User: This site on bacterial toluene monooxygenase mixes acidic side chains, aromatic rings and exposed backbone. How can an antibody satisfy the polar groups while covering the rings?

The target sequence is: MNPIENAGFTHVGPVLESSETARGIVRAIQSLNPEVEIYDHGAYLRVLAPQRCVVTRIAIERTLGRTFHLPSDLECVMPSFKGQFFVNESEARWTAGNT

The starting antibody Fv is: VH: QVQLVQSGAEVKETGESLNISCKVSGNSTTHYVISWVRQMPGNGLEWMGRIHVRKSKTNYRPSFQGHVTISADKSTSTAYLQWRSLKASDTAMYYCARELLEGGGGGGSNEEARIWGQGTMVTVSS VL: EIVMTQSPLTLPVTPGAPASISCRSSQSFLNNNKNLLLDWYLQKPGQSPQLLIYLTSERYSGVPDRFSGSGSGTDFTLKISRVEAEDVGVYYCMQDNYYMDFGQGTRLEIK

Backbone model:
Amino acid sequence: MNPIENAGFTHVGPVLESSETARGIVRAIQSLNPEVEIYDHGAYLRVLAPQRCVVTRIAIERTLGRTFHLPSDLECVMPSFKGQFFVNESEARWTAGNT
Amino acid sequence: QVQLVQSGAEVKETGESLNISCKVSGNSTTHYVISWVRQMPGNGLEWMGRIHVRKSKTNYRPSFQGHVTISADKSTSTAYLQWRSLKASDTAMYYCARELLEGGGGGGSNEEARIWGQGTMVTVSS
Amino acid sequence: EIVMTQSPLTLPVTPGAPASISCRSSQSFLNNNKNLLLDWYLQKPGQSPQLLIYLTSERYSGVPDRFSGSGSGTDFTLKISRVEAEDVGVYYCMQDNYYMDFGQGTRLEIK
């Protein structure tokens, strides 16, 4: 078992460089994750949700009003994250629990 | 191994200018944020402001806005804290701290800790 | 800006005894009446600050399990179940939500 990894992760989500694109991603995350907290540190935004954070390509495109490609366009603005990260062409997820 | 190495102690007189530095070594990227934190003698920690090195974007605590300038040189991975005219009340220990913003999405870091420099003591006599 | 108020400011403790430090913020937190982005730092004599607890209750790597953090809203607590000589120093709570706002510090002393 992985006691150190399990002990550290109750809240999860991306760290995003501040930009118009990042703010659109945050709005999409907020629409899909009702308990998410957003912290604005000036140059970057920190997103934290309990246990699970999810965002879909469609939700992001809806908030940006333009095409958005997962994973590449997300990775351009996400220098780091907390949790177990999974992404495909349709959605990105950050989860707690190291399994 | 990432380290923050600050410039050496300074002894100055009021009215002089000063530029102290914080070099980030062990990095291959300009993708990081540097904060400056003041600790006056016998007092606690006071955050002064931060800079995103790649974008040169700063935000300051309002009480320090206009009193100091935070800047960075991404080609040397060095952040700076600058005074145009020192006051005796600028006597303090100054720390820099880096937040890790390296990597792209799939290979990101779960590390949230700030890495701190060793501090630069600035003494300003009248 | 948020004012972080720590209590007590000086905490003399007998070795082996428990200790508790409180931190109160001047504002309720945004988003869902919670703000979990609350850190605790220890500054040992002559050293730079070092992280103990982040996200209110998560211990940083290598921090002994005698340290624990809790809280929500405006009230946060750091507890040390059994104080050891190496725990001497000044403890700071800190909240980073546009500004990094530190508490004034709590000096832990062995009596």
């Amino acid at each position: 078992m992985n006691p150190i990894e399990n002990a550290g992760f109750t809240h999860v989500g991306p760290v995003l460089e501040s930009s118009e694109t990042a703010r659109g991603i945050v709005r999409a995350i907020q629409s899909l994750n009702p308990e998410v907290e957003i912290y604005d540190h000036g140059a970057y935004l920190r997103v934290l949700a309990p246990q699970r954070c999810v965002v879909t390509r469609i939700a992001i495109e809806r908030t940006l009003g333009r095409t958005f490609h997962l994973p590449s366009d997300l990775e351009c603005v996400m220098p780091s994250f907390k949790g177990q990260f999974f992404v495909n062409e349709s959605e990105a997820r950050w989860t707690a629990g190291n399994t | 191994q990432v380290q923050l190495v600050q410039s050496g102690a300074e002894v100055k007189e009021t009215g002089e200018s000063l530029n102290i530095s914080c070099k980030v070594s062990g990095n291959s990227t300009t993708h990081y944020v540097i904060s400056w934190v003041r600790q006056m003698p016998g007092n606690g920690l006071e955050w002064m402001g931060r800079i995103h090195v790649r974008k040169s974007k700063t935000n300051y605590r309002p009480s320090f806005q206009g009193h100091v300038t935070i800047s960075a040189d991404k080609s040397t991975s060095t952040a700076y804290l600058q005074w145009r005219s020192l006051k005796a009340s600028d006597t303090a220990m100054y720390y820099c701290a880096r937040e890790l913003l390296e990597g792209g999405g799939g290979g990101g870091s779960n590390e949230e800790a700030r890495i701190w420099g060793q501090g630069t003591m600035v003494t300003v006599s009248s | 800006e948020i004012v972080m108020t720590q209590s007590p400011l000086t905490l003399p403790v007998t070795p082996g005894a428990p200790a508790s430090i409180s931190c109160r913020s001047s504002q309720s937190f945004l988003n869902n009446n919670k703000n979990l982005l609350l850190d605790w730092y220890l500054q040992k004599p002559g050293q730079s600050p070092q992280l103990l607890i982040y996200l209110t209750s998560e211990r940083y790597s290598g921090v002994p399990d005698r340290f624990s953090g809790s809280g929500s809203g405006t009230d946060f607590t750091l507890k040390i179940s059994r104080v050891e000589a190496e725990d001497v120093g000044v403890y700071y709570c800190m909240q980073d939500n546009y500004y990094m706002d530190f508490g004034q510090g709590t000096r832990l002393e062995i009596k």

Model: It needs complementary charges, hydrogen-bond partners and nonpolar surface, each within reach. All structures and binding outcomes here are computed, with no experimental confirmation. Residues marked HC (heavy chain) or LC (light chain) are the antibody's, and the rest are the target's. Numbering is sequential along each chain.

User: What does HC G103V + G105D do?

Model: Computed binding goes down. These CDR-H3 glycines only graze Pro79 and Phe81, and the variant has no reliable pose. The loop may need glycine's flexibility, but that is an inference. The starting design stays.

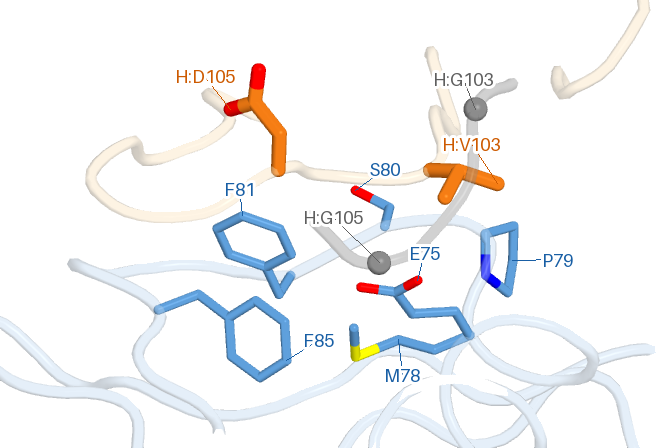
HC G103V + G105D near target Pro79, Ser80 and Phe81, with old side chains gray, new ones orange and target residues blue. Throughout, dashed lines are the polar contacts of just the one model drawn; the text follows the consensus of the predictions, so the two can differ.

User: And HC H52L + G104E?

Model: It is predicted to bind much more tightly. In CDR-H2, HC His52 rests against Ala43, while leucine also reaches Glu17, perhaps a better fit. HC Gly104 skims Pro79, and its replacement finds no lasting partner. The antibody repositions, adding contacts with His41 and Glu37 but losing HC His31's hydrogen bond to Glu17. Neither swap can take sole credit, and both carry forward.

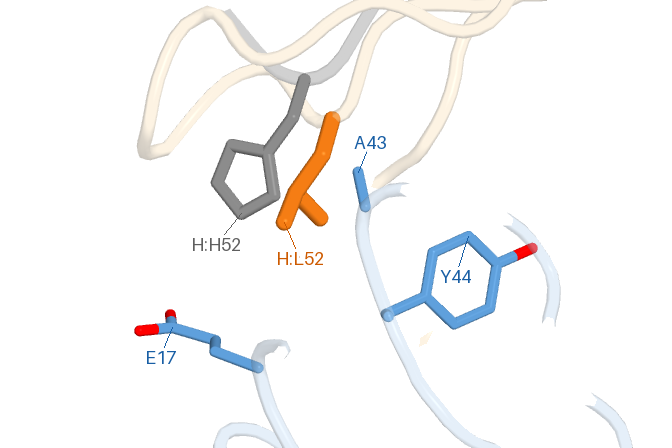
HC H52L with target Glu17, Ala43 and Tyr44.

User: What about HC R50Y + LC N32H + L36W?

Model: The calculation strongly disfavors it. In CDR-H2, HC Arg50 lies against His41, while tyrosine adds Tyr44 packing and hydrogen bonds to the His41 and Ala43 backbone. In CDR-L1, LC His32 turns a faint Glu37 contact into hydrogen bonding, and LC Trp36 extends leucine's reach to Pro50. The pose moves and HC His31 leaves Pro79, but the contacts hardly explain so large a drop.

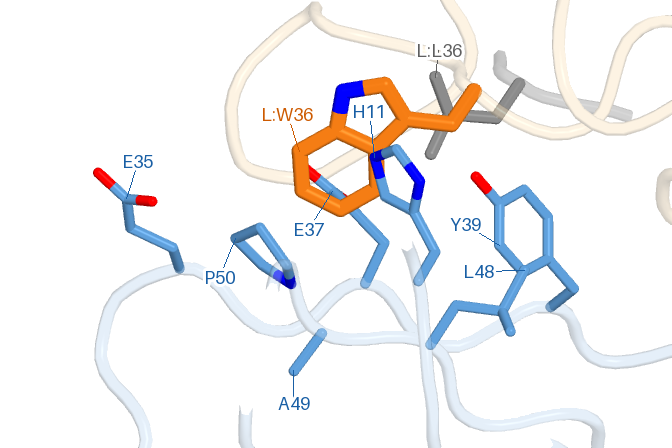
LC L36W with target His11, Glu37, Tyr39 and Pro50.

User: How does HC H31N + LC N33R fare?

Model: The modelled interaction gets stronger. In CDR-H1, HC Asn31 keeps histidine's packing on Pro79 and hydrogen-bonds to its backbone, a job that suits a small amide. LC Arg33 bonds to Glu37 through its own backbone, while LC Asn32 takes over the old asparagine's contacts with Glu37, Ile38 and Tyr39. Both swaps join the best design so far.

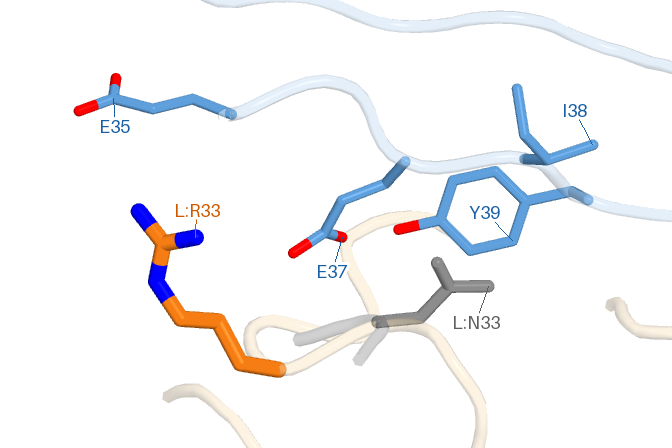
LC N33R with target Glu37, Ile38 and Tyr39.

User: What happens with LC N32S + Y98R?

Model: Computed binding goes down sharply. LC Ser32 hydrogen-bonds to Glu37 but gives up asparagine's hold on Ile38 and Tyr39. In CDR-L3, LC Arg98 keeps the backbone bond to Asp40 and adds a salt bridge, yet loses tyrosine's packing on Asp40 and Gly42. LC Leu36 also releases His11 and Tyr39. An exposed ion pair may be poor compensation for a well-seated ring.

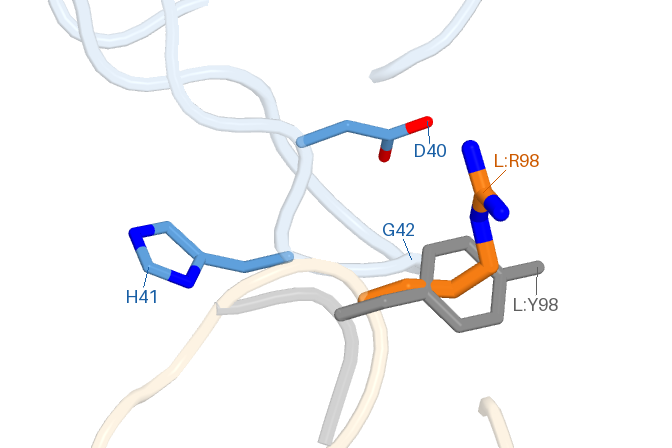
LC Y98R with target Asp40, His41 and Gly42.

User: And HC G107A + LC D96S?

Model: The predicted effect is strongly negative, with no dependable pose. Beforehand, HC Gly107 brushes Phe9, Gly83 and Gln84, and LC Asp96 in CDR-L3 packs and hydrogen-bonds with His41. Losing that carboxylate or stiffening CDR-H3 could be responsible.

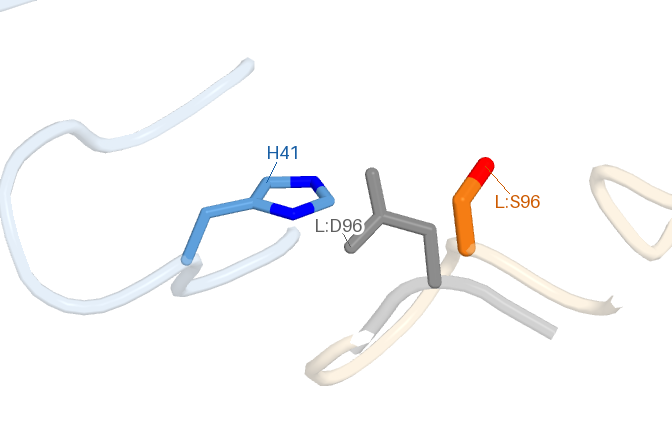
LC D96S with target His41.

User: What about HC R50H + LC L37E?

Model: This variant is predicted to bind more weakly. HC His50 retains arginine's His41 packing, bonds to that residue's backbone and reaches Tyr44. In CDR-L1, however, LC Leu37 lies against Tyr39, Arg46 and Leu48, and glutamate holds none of them, plausibly because this patch suits a nonpolar group. The pose shifts, breaking salt bridges to Glu17 and Arg46.

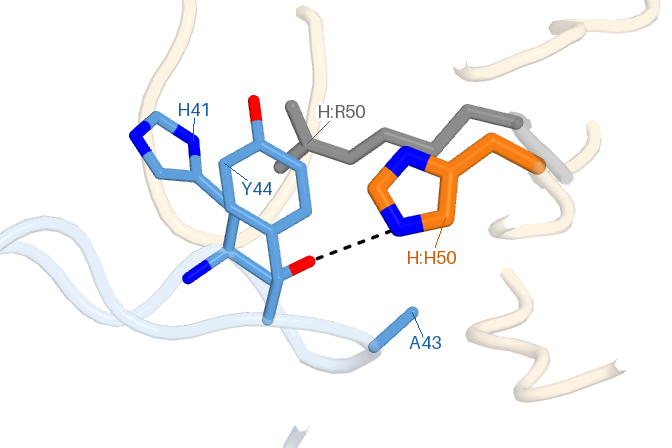
HC R50H with target His41, Ala43 and Tyr44.

User: How about HC E99V + LC N35T + E58G?

Model: The modelled interaction gets weaker. In CDR-H3, HC Glu99 hydrogen-bonds to Tyr44 and pairs with Arg46, and valine can do neither. LC Thr35 loses asparagine's faint touch on Glu37 and Tyr39, while LC position 58 in CDR-L2 has no steady partner either way. The lost carboxylate is the likeliest cause, though the whole pose changes.

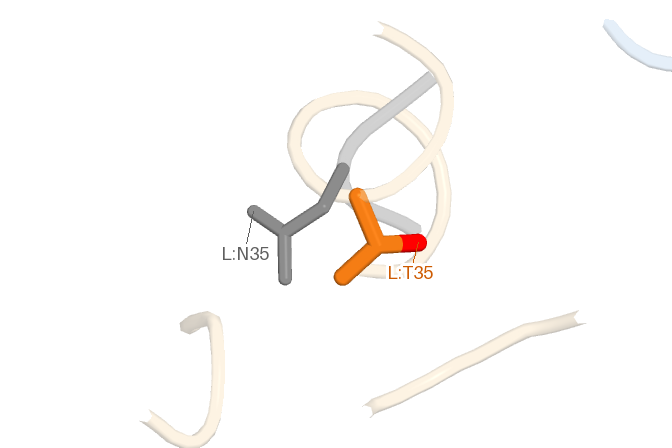
LC N35T, with the old binder laid onto the new pose and no target residue close enough to draw.

User: What does HC L52I + E104G do?

Model: Computed binding goes down. HC Ile52 meets Tyr44 instead of leucine's Ala43, so branching near the backbone may matter. HC position 104 only skims the target as either residue. Since both positions change together again, their contributions remain unresolved.

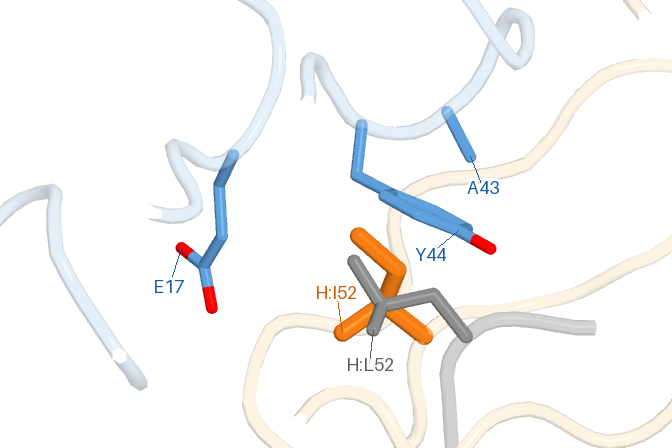
HC L52I with target Glu17, Ala43 and Tyr44.

User: And HC N59D + G105L?

Model: It is heavily disfavored by the calculation. HC Asp59 turns asparagine's loose approach into Gly42 packing and a bond to the Ala43 backbone. HC Leu105 reaches Glu75, whereas glycine grazes Phe81. Meanwhile, LC Tyr98 loses its backbone bond to Asp40 and LC Asn32 slips off Glu37. These distant losses may outweigh the local gains.

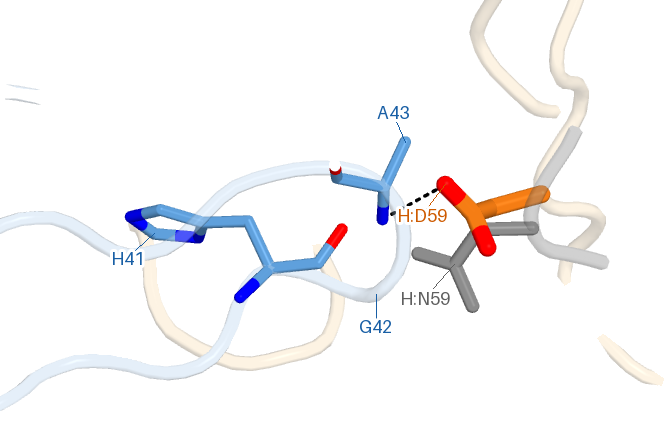
HC N59D with target His41, Gly42 and Ala43.

User: What about HC T58I + LC N32S + N97H?

Model: The predicted effect is positive. HC Ile58 just brushes Ala43, where threonine has no stable contact. LC Ser32 again trades asparagine's contacts for a Glu37 hydrogen bond, and LC His97 preserves the main-chain bond to His41. The antibody resettles, bringing HC Arg54 and HC Lys55 to the Cys76 backbone, which may explain the gain. Evidently LC Ser32 is tolerable with these partners. This becomes the best design so far.

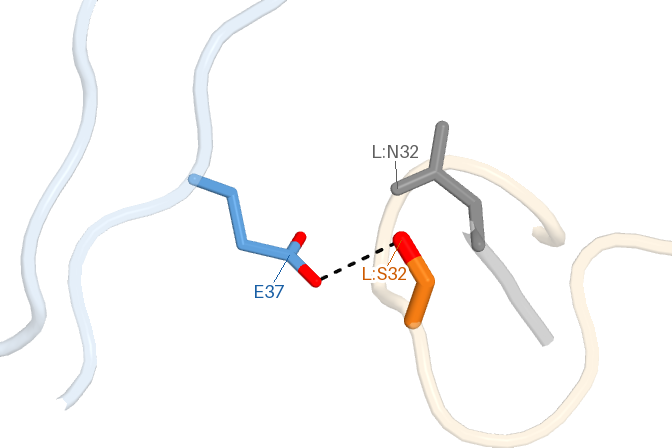
LC N32S with target Glu37, the old binder laid onto the new pose.

User: How does HC N31D + LC R33N compare?

Model: It is predicted to bind far more weakly. HC Asp31 loses asparagine's bond to the Pro79 backbone, as expected of a side chain that cannot donate to a carbonyl. LC Asn33 gives up arginine's His11 packing and main-chain bond to Glu37. In the altered pose, HC Arg54 also releases Glu17 and Cys76.

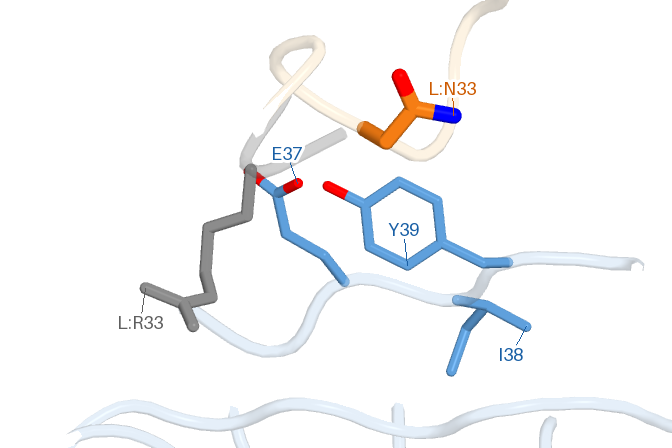
LC R33N with target Glu37, Ile38 and Tyr39, the old binder laid onto the new pose.

User: And HC R50L + R54K + E102I?

Model: The modelled interaction gets much weaker. HC Leu50 touches Tyr44 but cannot reproduce arginine's bond to the His41 backbone. HC Lys54 keeps the charge yet loses Glu17, Cys76 and Pro79 as the pose moves, suggesting that arginine's broad guanidinium matters for spanning them. HC position 102 stays peripheral, near Ser80 and Phe81.

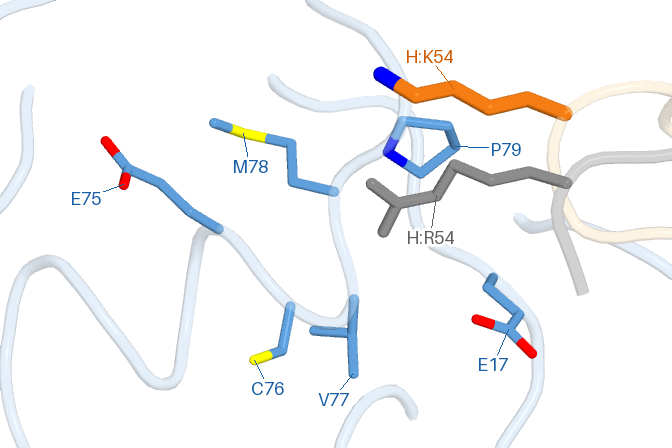
HC R54K with target Glu17, Cys76 and Pro79.

User: What happens with HC G105A + LC L37R?

Model: Computed binding goes down. HC Ala105 loses glycine's light contact with Phe9 and Gly83, while LC Arg37 lies against Tyr39 as leucine does. Those modest changes explain little, but elsewhere hydrogen bonds to the Cys76 and His41 backbone disappear, along with HC Asn31's packing on Pro79.

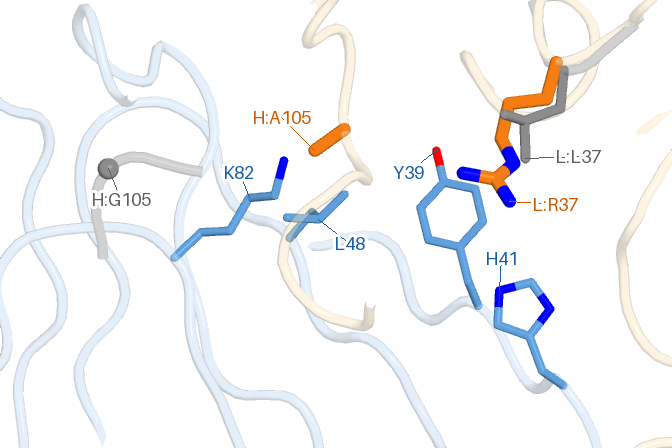
HC G105A + LC L37R with target Tyr39, His41, Leu48 and Lys82, the old binder laid onto the new pose.

User: What about HC R50F + I58F?

Model: The calculation strongly disfavors it and settles on no trustworthy pose. Phenylalanine cannot supply HC Arg50's hydrogen bond to the His41 backbone, and a second ring replacing HC Ile58, beside Ala43, could crowd CDR-H2.

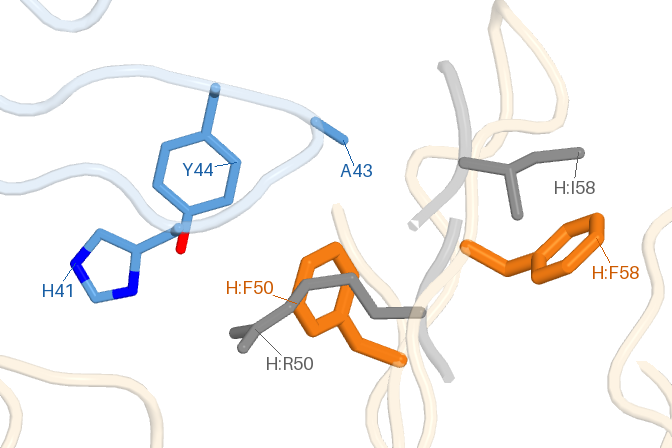
HC R50F + I58F with target His41, Ala43 and Tyr44.

User: And HC G103D + G105K + LC R33G?

Model: The predicted effect is negative. HC Gly103's main-chain bond to Ser80 vanishes with aspartate, and HC Lys105 finds no partner where glycine skims Phe9 and Gly83. LC Gly33 loses arginine's hold on His11 and its backbone bond to Glu37. The pose shifts, and the new charges gain no steady contact.

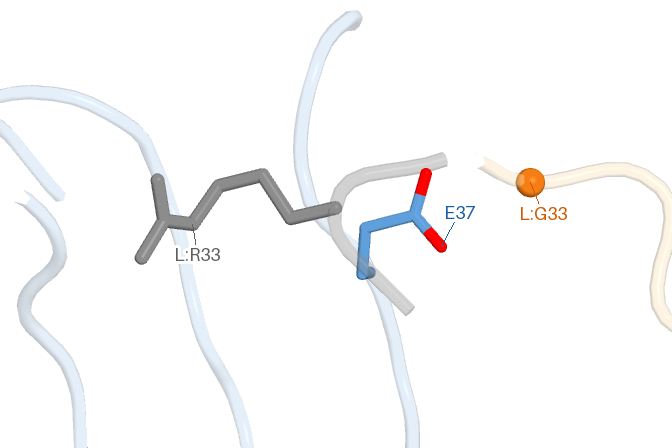
LC R33G with target Glu37, the old binder laid onto the new pose.

User: Which design is best overall?

Model: The one carrying HC H31N + H52L + T58I + G104E and LC N32S + N33R + N97H. It is predicted to bind much more tightly than the start, with a confidently modelled interface.

Its sequence is: VH: QVQLVQSGAEVKETGESLNISCKVSGNSTTNYVISWVRQMPGNGLEWMGRILVRKSKINYRPSFQGHVTISADKSTSTAYLQWRSLKASDTAMYYCARELLEGEGGGGSNEEARIWGQGTMVTVSS VL: EIVMTQSPLTLPVTPGAPASISCRSSQSFLNSRKNLLLDWYLQKPGQSPQLLIYLTSERYSGVPDRFSGSGSGTDFTLKISRVEAEDVGVYYCMQDHYYMDFGQGTRLEIK

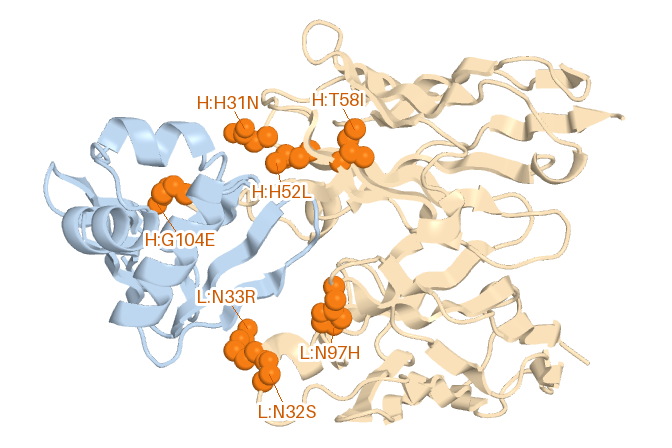
The whole final complex, with the target pale blue, the binder pale orange and side chains that differ from the start as orange spheres.

User: So what does this target want from a binder?

Model: The predictions favor hydrogen-bond donors aimed at exposed backbone: HC Asn31 at Pro79, HC Arg50 at His41, and HC Asn59 at His41 and Ala43. They also favor long, positive side chains at HC Arg54 and HC Lys55, which link Glu17 to the Cys76 backbone.

Nonpolar packing comes from HC Val33 and HC Leu101 on Tyr44, HC Leu52 against Glu17, LC Leu37 on Tyr39, and LC Tyr98 over Asp40 and Gly42. HC Glu99 supplies an acceptor for Tyr44, while LC Ser32 and LC Arg33 hold Glu37, with the arginine also covering His11.

The calculation disfavors variants that replace HC Arg50, put a charge at LC position 37, remove the carboxylate of HC Glu99 or LC Asp96, or add side chains at HC Gly103, Gly105 or Gly107. Every swap comes with others, so these preferences are inferences. A new local contact is worth pursuing only if the rest of the modelled interface holds together.